The target is the transcriptional regulatory protein DegU from Oceanobacillus: MSMTPTSNRTLNFIDEFTLSEKTNLNISIISLRDLDDFKIEPSNTPDLVMIPIYQYNDITQILEQEELKNVKTAIILPNLHMKDTIRLYELDIDGYFVKNMSLNEIISGIRFVHEGYIYVYPELAKDLYEEFLNLSYTLQSRPEGLLTKREWDVLLEISRGNNNEMIARNLEISDKTVKNHVTTVLRKLHVNDRTNAMLLAYRKGWI

The starting design is a 66-residue minibinder: MSEEDFKPVKINILLVFDDDESIEESQVDADFLIAVLSAERPLTPEELQRLEDKRDELKREVREAQ

Backbone model:
């Protein structure tokens, strides 16, 4: 596959900013139609694949491709209100983007995924918490050896969408103690925010 | 992001574009992503806005020429 030529007008405008004299970054572009036939060369394996998704079955078919098993995956959803989105969060996806995000928002998301975190566009994360509250689940399983009983209690409260003040009341401890537990839980789980903590717990089957 | 914490992003991305978009539109997107991700300094909000406005202008021109 040949690279699409870059527009001289685009390059001229970018040069006005004198942003970089050389780059170690490459973005390859293929159509969704061509993805099934795409073969990733070992010497040119991407770090991240960004894929538009219109329905749940599309992504499961793509994720079954052996070439993508060890590559970070971000999906781009067509809008904020796609039906049955909770099932997407069960999958091992590293980024949840929305079509028409601003350039700054896209860059922030890519940086977050590159750092090893799961990016969720904020309005999607808001909807996720609401859907999670409506889920019925019959099993909770503390990861013994990783989280203490109290740290586990705090993670459960996080997963219920409770802020630190509410957690403090529910667990009968101080706000300061809750903040310390939240910080410790995030560190132990290697995540940097509460949404990532909840998603990790959900994907691991702890909740 | 403060200047002492800033690092350029060095990541190879495979960008899959929608069948109802052209490769030329997607190339514009890719070019602007490369510029910002490879930057060796933080961009001001004003610089980001100018880049975004120009990206959108170029994408519209490509779309209208099809």

The binder's single strand, Asn12 to Phe17, pairs with two target strands, one around Asn26 to Ile30 and the other around Leu48 to Met50. Its two helices cover a largely hydrophobic surface that includes target Phe13, Phe17, Ile27, Ile29 and Ile107. All structures and binding effects here are computed, and no binder was made or assayed. Every substitution is in the binder, and each mutant is compared with its parent, the best design so far.

## Mutant 1

Lys10→Gly with Leu15→Lys gives a large predicted loss. In the parent, Lys10 only grazes the target, while the Leu15 backbone hydrogen-bonds to target Ser28 and Ile30. The mutant cannot be placed reliably. A charge among hydrophobic strands is a plausible cause, although the substitutions are not separated.

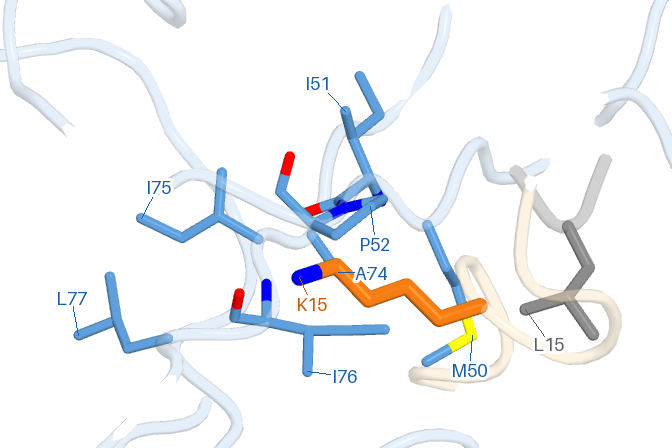
Leu15→Lys overlaid on the parent's pose near target Met50, Ile51 and Pro52, with the old side chain gray, the new one orange and target residues blue. The close-ups each come from a single predicted structure, whose polar contacts are dashed; the discussion ignores those that don't recur across predictions.

## Mutant 2

Combining Leu14→Ile and Glu61→Asp yields a mutant that greatly underperforms in silico. Leu14 rests against target Ile30, Phe38 and Val49, among others, and Glu61 forms a salt bridge with target Arg9. No dependable binding mode remains. Branching nearer the backbone may fit the pocket poorly, or the shorter acid may lack reach.

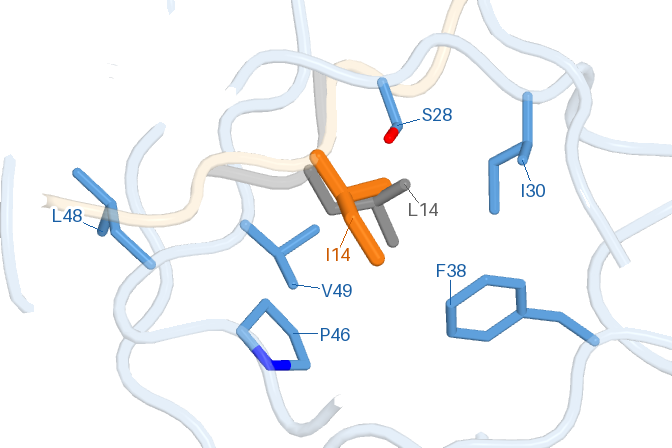
Leu14→Ile among target Ile30, Phe38, Pro46 and Val49.

## Mutant 3

With Ala35→Leu and Arg41→Ala, the design is predicted to bind much worse. Ala35 sits against target Ile14, whereas Arg41 only brushes target Leu19. Leucine may crowd the helix contact, but the mutant's position is too uncertain to tell.

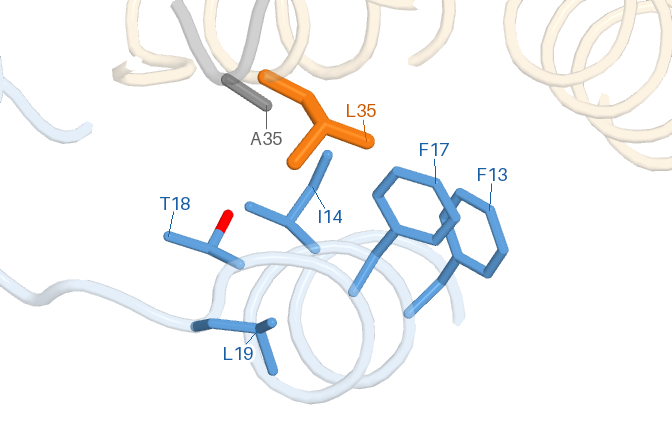
Ala35→Leu beside target Phe13, Ile14 and Phe17.

## Mutant 4

The pair Ile13→Leu and Ile23→Leu is far inferior by the score. Leu13 keeps the backbone bonds to target Asn26 and Ser28 but trades contact with target Ile110 for Leu48. Position 23 stays marginal to target Ile29, and binder Leu33 loses target Ile27. Altered packing may contribute, though these modest shifts do not clearly explain so large a loss.

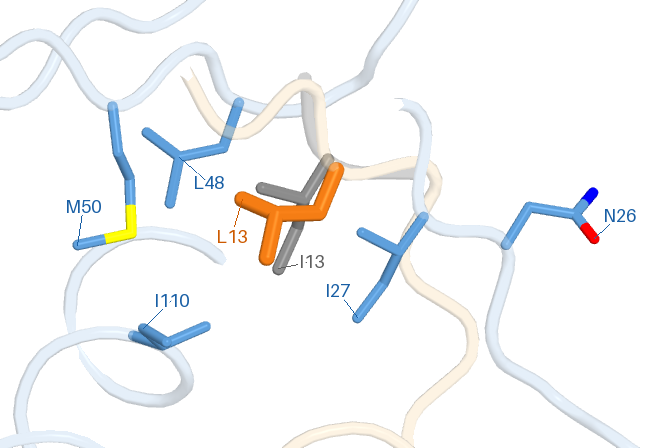
Ile13→Leu with target Ile27, Leu48, Met50 and Ile110.

## Mutant 5

A large predicted loss follows Val16→Arg and Glu61→Asp. Val16 occupies a hydrophobic cluster including target Ile30, Leu32, Leu35 and Ile51, which probably cannot accommodate a long, charged side chain. The mutant has no well-defined pose, and shortening the partner of target Arg9 may also matter.

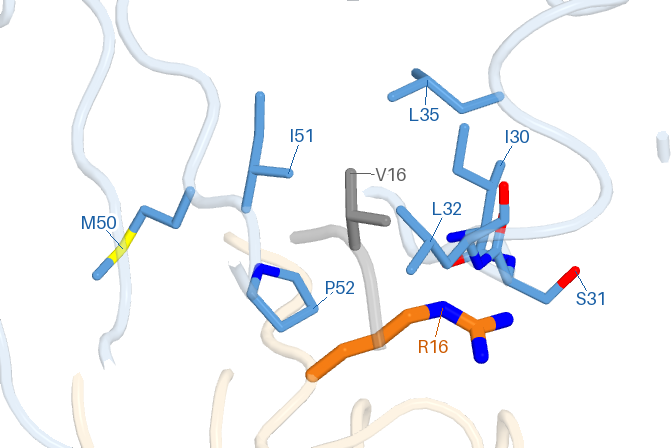
Val16→Arg overlaid on the parent's pose among target Ile30, Leu32, Leu35 and Ile51.

## Mutant 6

Arg41→Glu together with Leu51→Phe underperforms in silico by a wide margin. The parent's Leu51 lies against target Phe13 and Phe17, with Arg41 at the interface edge. The new contacts are uncertain, and either aromatic bulk or charge reversal could be responsible.

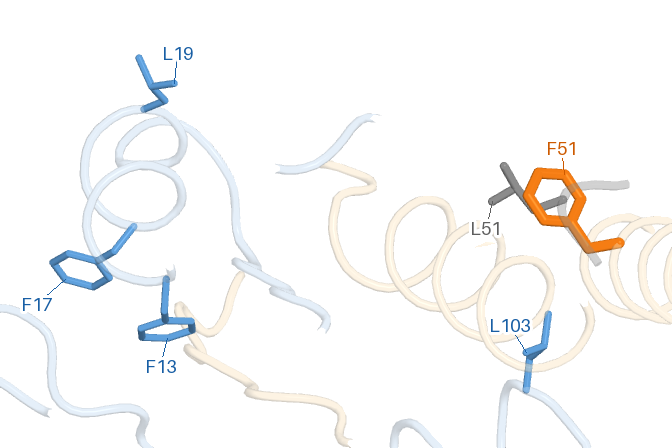
Leu51→Phe near target Phe13, Phe17 and Leu103.

## Mutant 7

The mutant carrying Ser38→Phe and Arg50→Pro is predicted to bind far worse. Ser38 lightly touches target Ser20 and Thr23, and Arg50 leans on target Phe17. No convincing complex emerges. Proline could disrupt the binder's second helix, and phenylalanine may be too large at position 38.

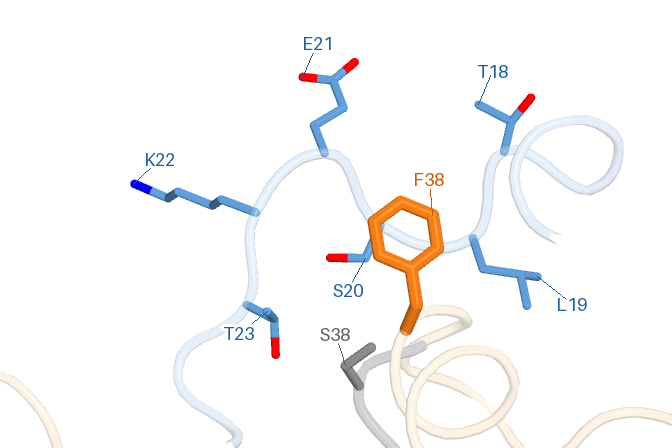
Ser38→Phe overlaid on the parent's pose beside target Leu19, Ser20 and Thr23.

## Mutant 8

Lys10→Gln and Leu48→Gln together are greatly inferior by the score. Lys10 skims target Asp47 and His114, while Leu48 contacts target Asn104. The mutant's placement is unresolved, and these limited contacts offer no clear explanation.

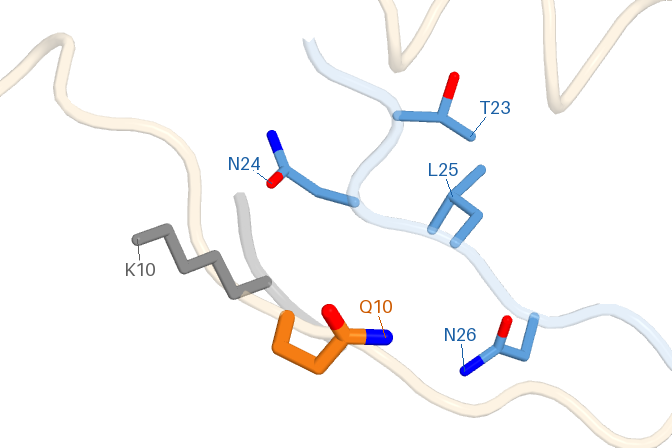
Lys10→Gln near target Asn24, Leu25 and Asn26.

## Mutant 9

Phe17→Ile leaves predicted binding essentially unchanged, and the parent is retained. Isoleucine gives up side-chain contact with target Ile30 and Ser31 but keeps Ile29, along with the backbone bonds to target Ile30 and Leu32. The aromatic ring thus appears dispensable while strand pairing persists.

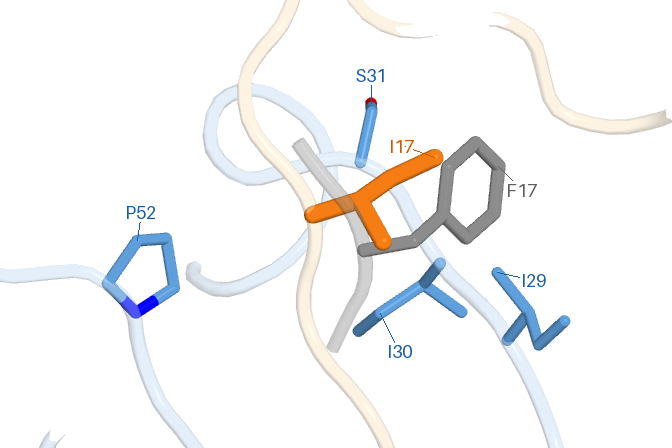
Phe17→Ile beside target Ile29, Ile30 and Ser31.

## Mutant 10

Asn12→Arg with Val16→Met produces a large predicted loss. Asn12 hydrogen-bonds to the backbone of target Asn26, and Val16 fills the cluster around target Leu32. The mutant lacks a trustworthy pose. Both replacements are longer, so either might obstruct strand pairing.

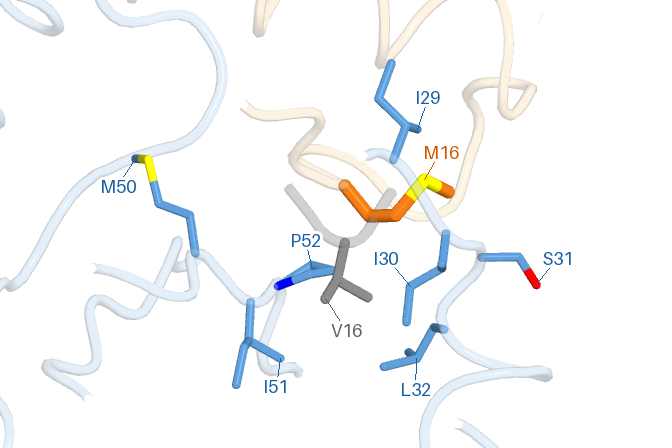
Val16→Met overlaid on the parent's pose near target Ile30, Leu32 and Met50.

## Mutant 11

Ser26→Ala greatly outperforms the parent in silico and is carried forward. Serine lies against target Ile29, whereas alanine makes only slight contact. Elsewhere, binder Leu15 gains target Ile29 and Met50, the binder's Lys10 backbone bonds to target His114, and binder Ala30 loses target Ile29. Alanine favors helices and removes a hydroxyl from a hydrophobic surface, which may help the helix and strand settle.

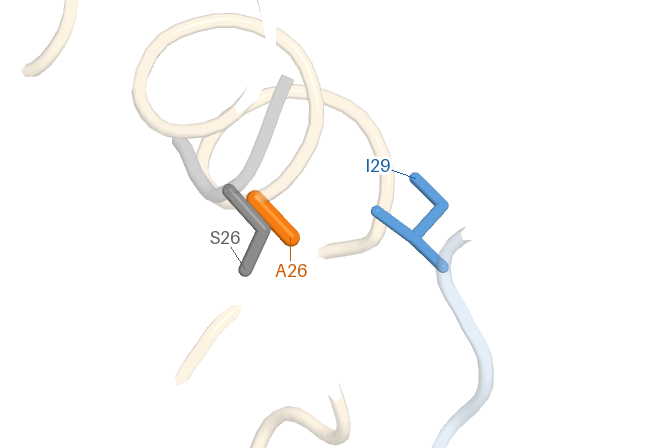
Ser26→Ala next to target Ile29.

## Mutant 12

Adding Phe17→Ile and Glu52→Ile to the Ala26 parent gives a predicted loss. Ile17 again keeps its strand pairing with reduced packing. Ile52 still touches target Leu103 but loses the glutamate's hydrogen bond to that residue's backbone and its contact with target Ser102. Phe17→Ile was neutral in a different parent, so the cost cannot be firmly assigned to position 52.

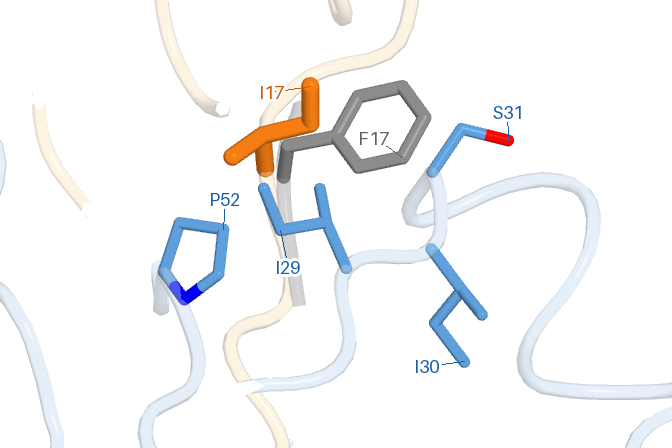
Phe17→Ile with target Ile29, Ser31 and Pro52.

## Mutant 13

The Lys54→Arg mutant is inferior by the score. Both side chains rest on target Phe13, but binder Phe17 loses target Ile29 and binder Arg50 loses target Phe17. The broader guanidinium group may shift the packing, at a cost that a new bond from binder Asp19 to target Arg33 does not offset.

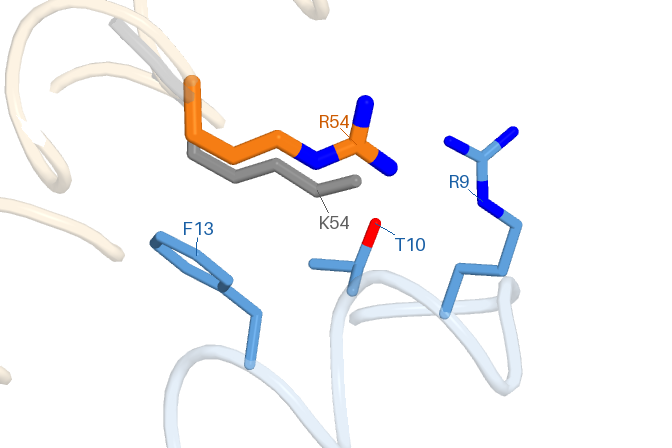
Lys54→Arg near target Arg9, Thr10 and Phe13.

## Mutant 14

With Asn12→Gln alone, the design is predicted to bind much worse. Asn12 links both target strands, reaching target Asn26 through its side chain and target Asp47 and Leu48 through its backbone. With glutamine, no reliable pose is found, suggesting that an extra methylene misplaces the amide.

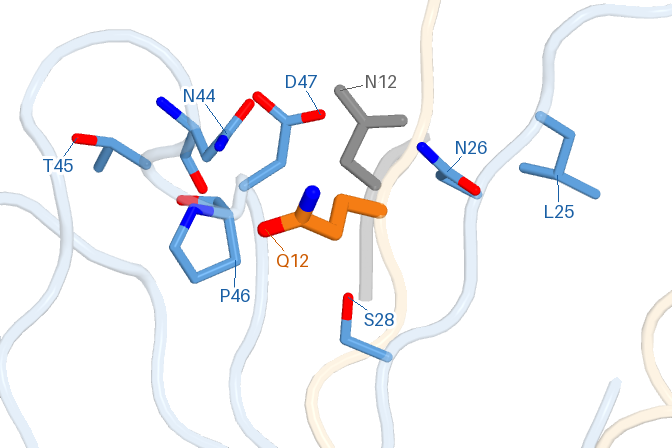
Asn12→Gln overlaid on the parent's pose near target Asn26, Pro46 and Asp47.

## Mutant 15

Ile11→Gly with Glu52→Ile gives a predicted gain, and both are kept. Ile11 contacts target Leu25, Asp47, Leu48 and His114, whereas Gly11 forms backbone hydrogen bonds with target Asn24 and Asn26. Binder Val9 and Ile13 gain target Leu25, while the binder's Asn12 loses its bond to target Asn26. Ile52 again touches target Leu103 without a hydrogen bond. Glycine's flexibility may extend the strand pairing, though neither substitution is examined alone.

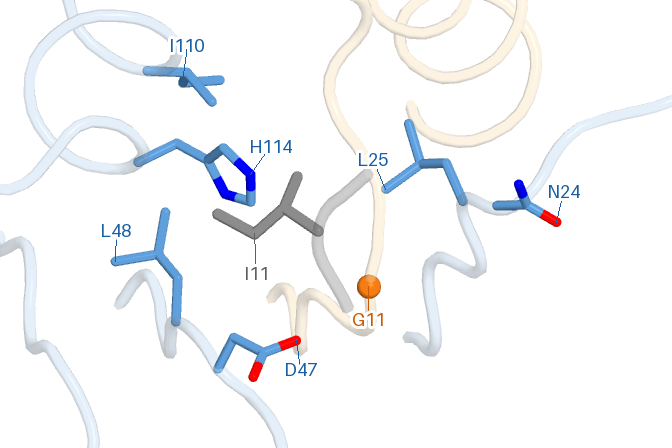
Ile11→Gly among target Asn24, Leu25, Asp47 and His114.

## Final design and site preferences

The best design, far superior to the start by the score, carries Ile11→Gly, Ser26→Ala and Glu52→Ile: MSEEDFKPVKGNILLVFDDDESIEEAQVDADFLIAVLSAERPLTPEELQRLIDKRDELKREVREAQ

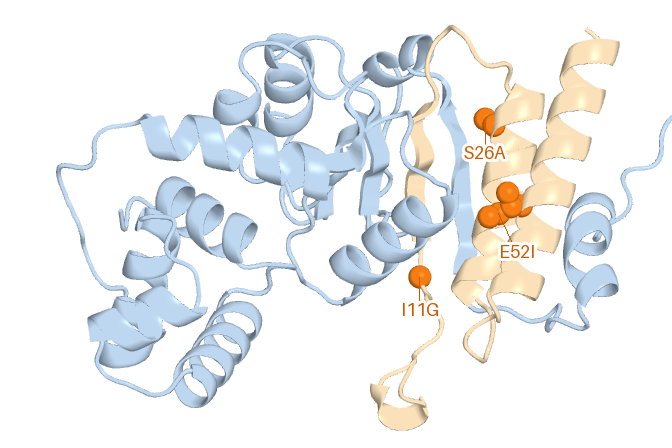
The final complex, with the target pale blue, the binder pale orange and the side chains changed from the start as orange spheres.

The predictions favor a binder whose residues 11 to 17 pair by backbone hydrogen bonds with the target's strands and adjoining loops. Position 12 prefers asparagine to glutamine. Hydrophobic Ile13, Leu14, Leu15 and Val16 appear best retained, although each was changed only alongside another substitution. Position 17 accepts phenylalanine or, at least in the starting design, isoleucine.

Around this strand, the predictions favor alanine over serine at position 26, and Gly11 combined with Ile52. The binder's helices cover target Phe13, Phe17 and Leu103 with Phe32, Ala35, Leu51 and Ile52, and lysine is preferred to arginine at position 54. The paired mutants argue, less directly, against charged or longer side chains in the strand's core, added bulk at positions 35, 38 and 51, and proline in the second helix.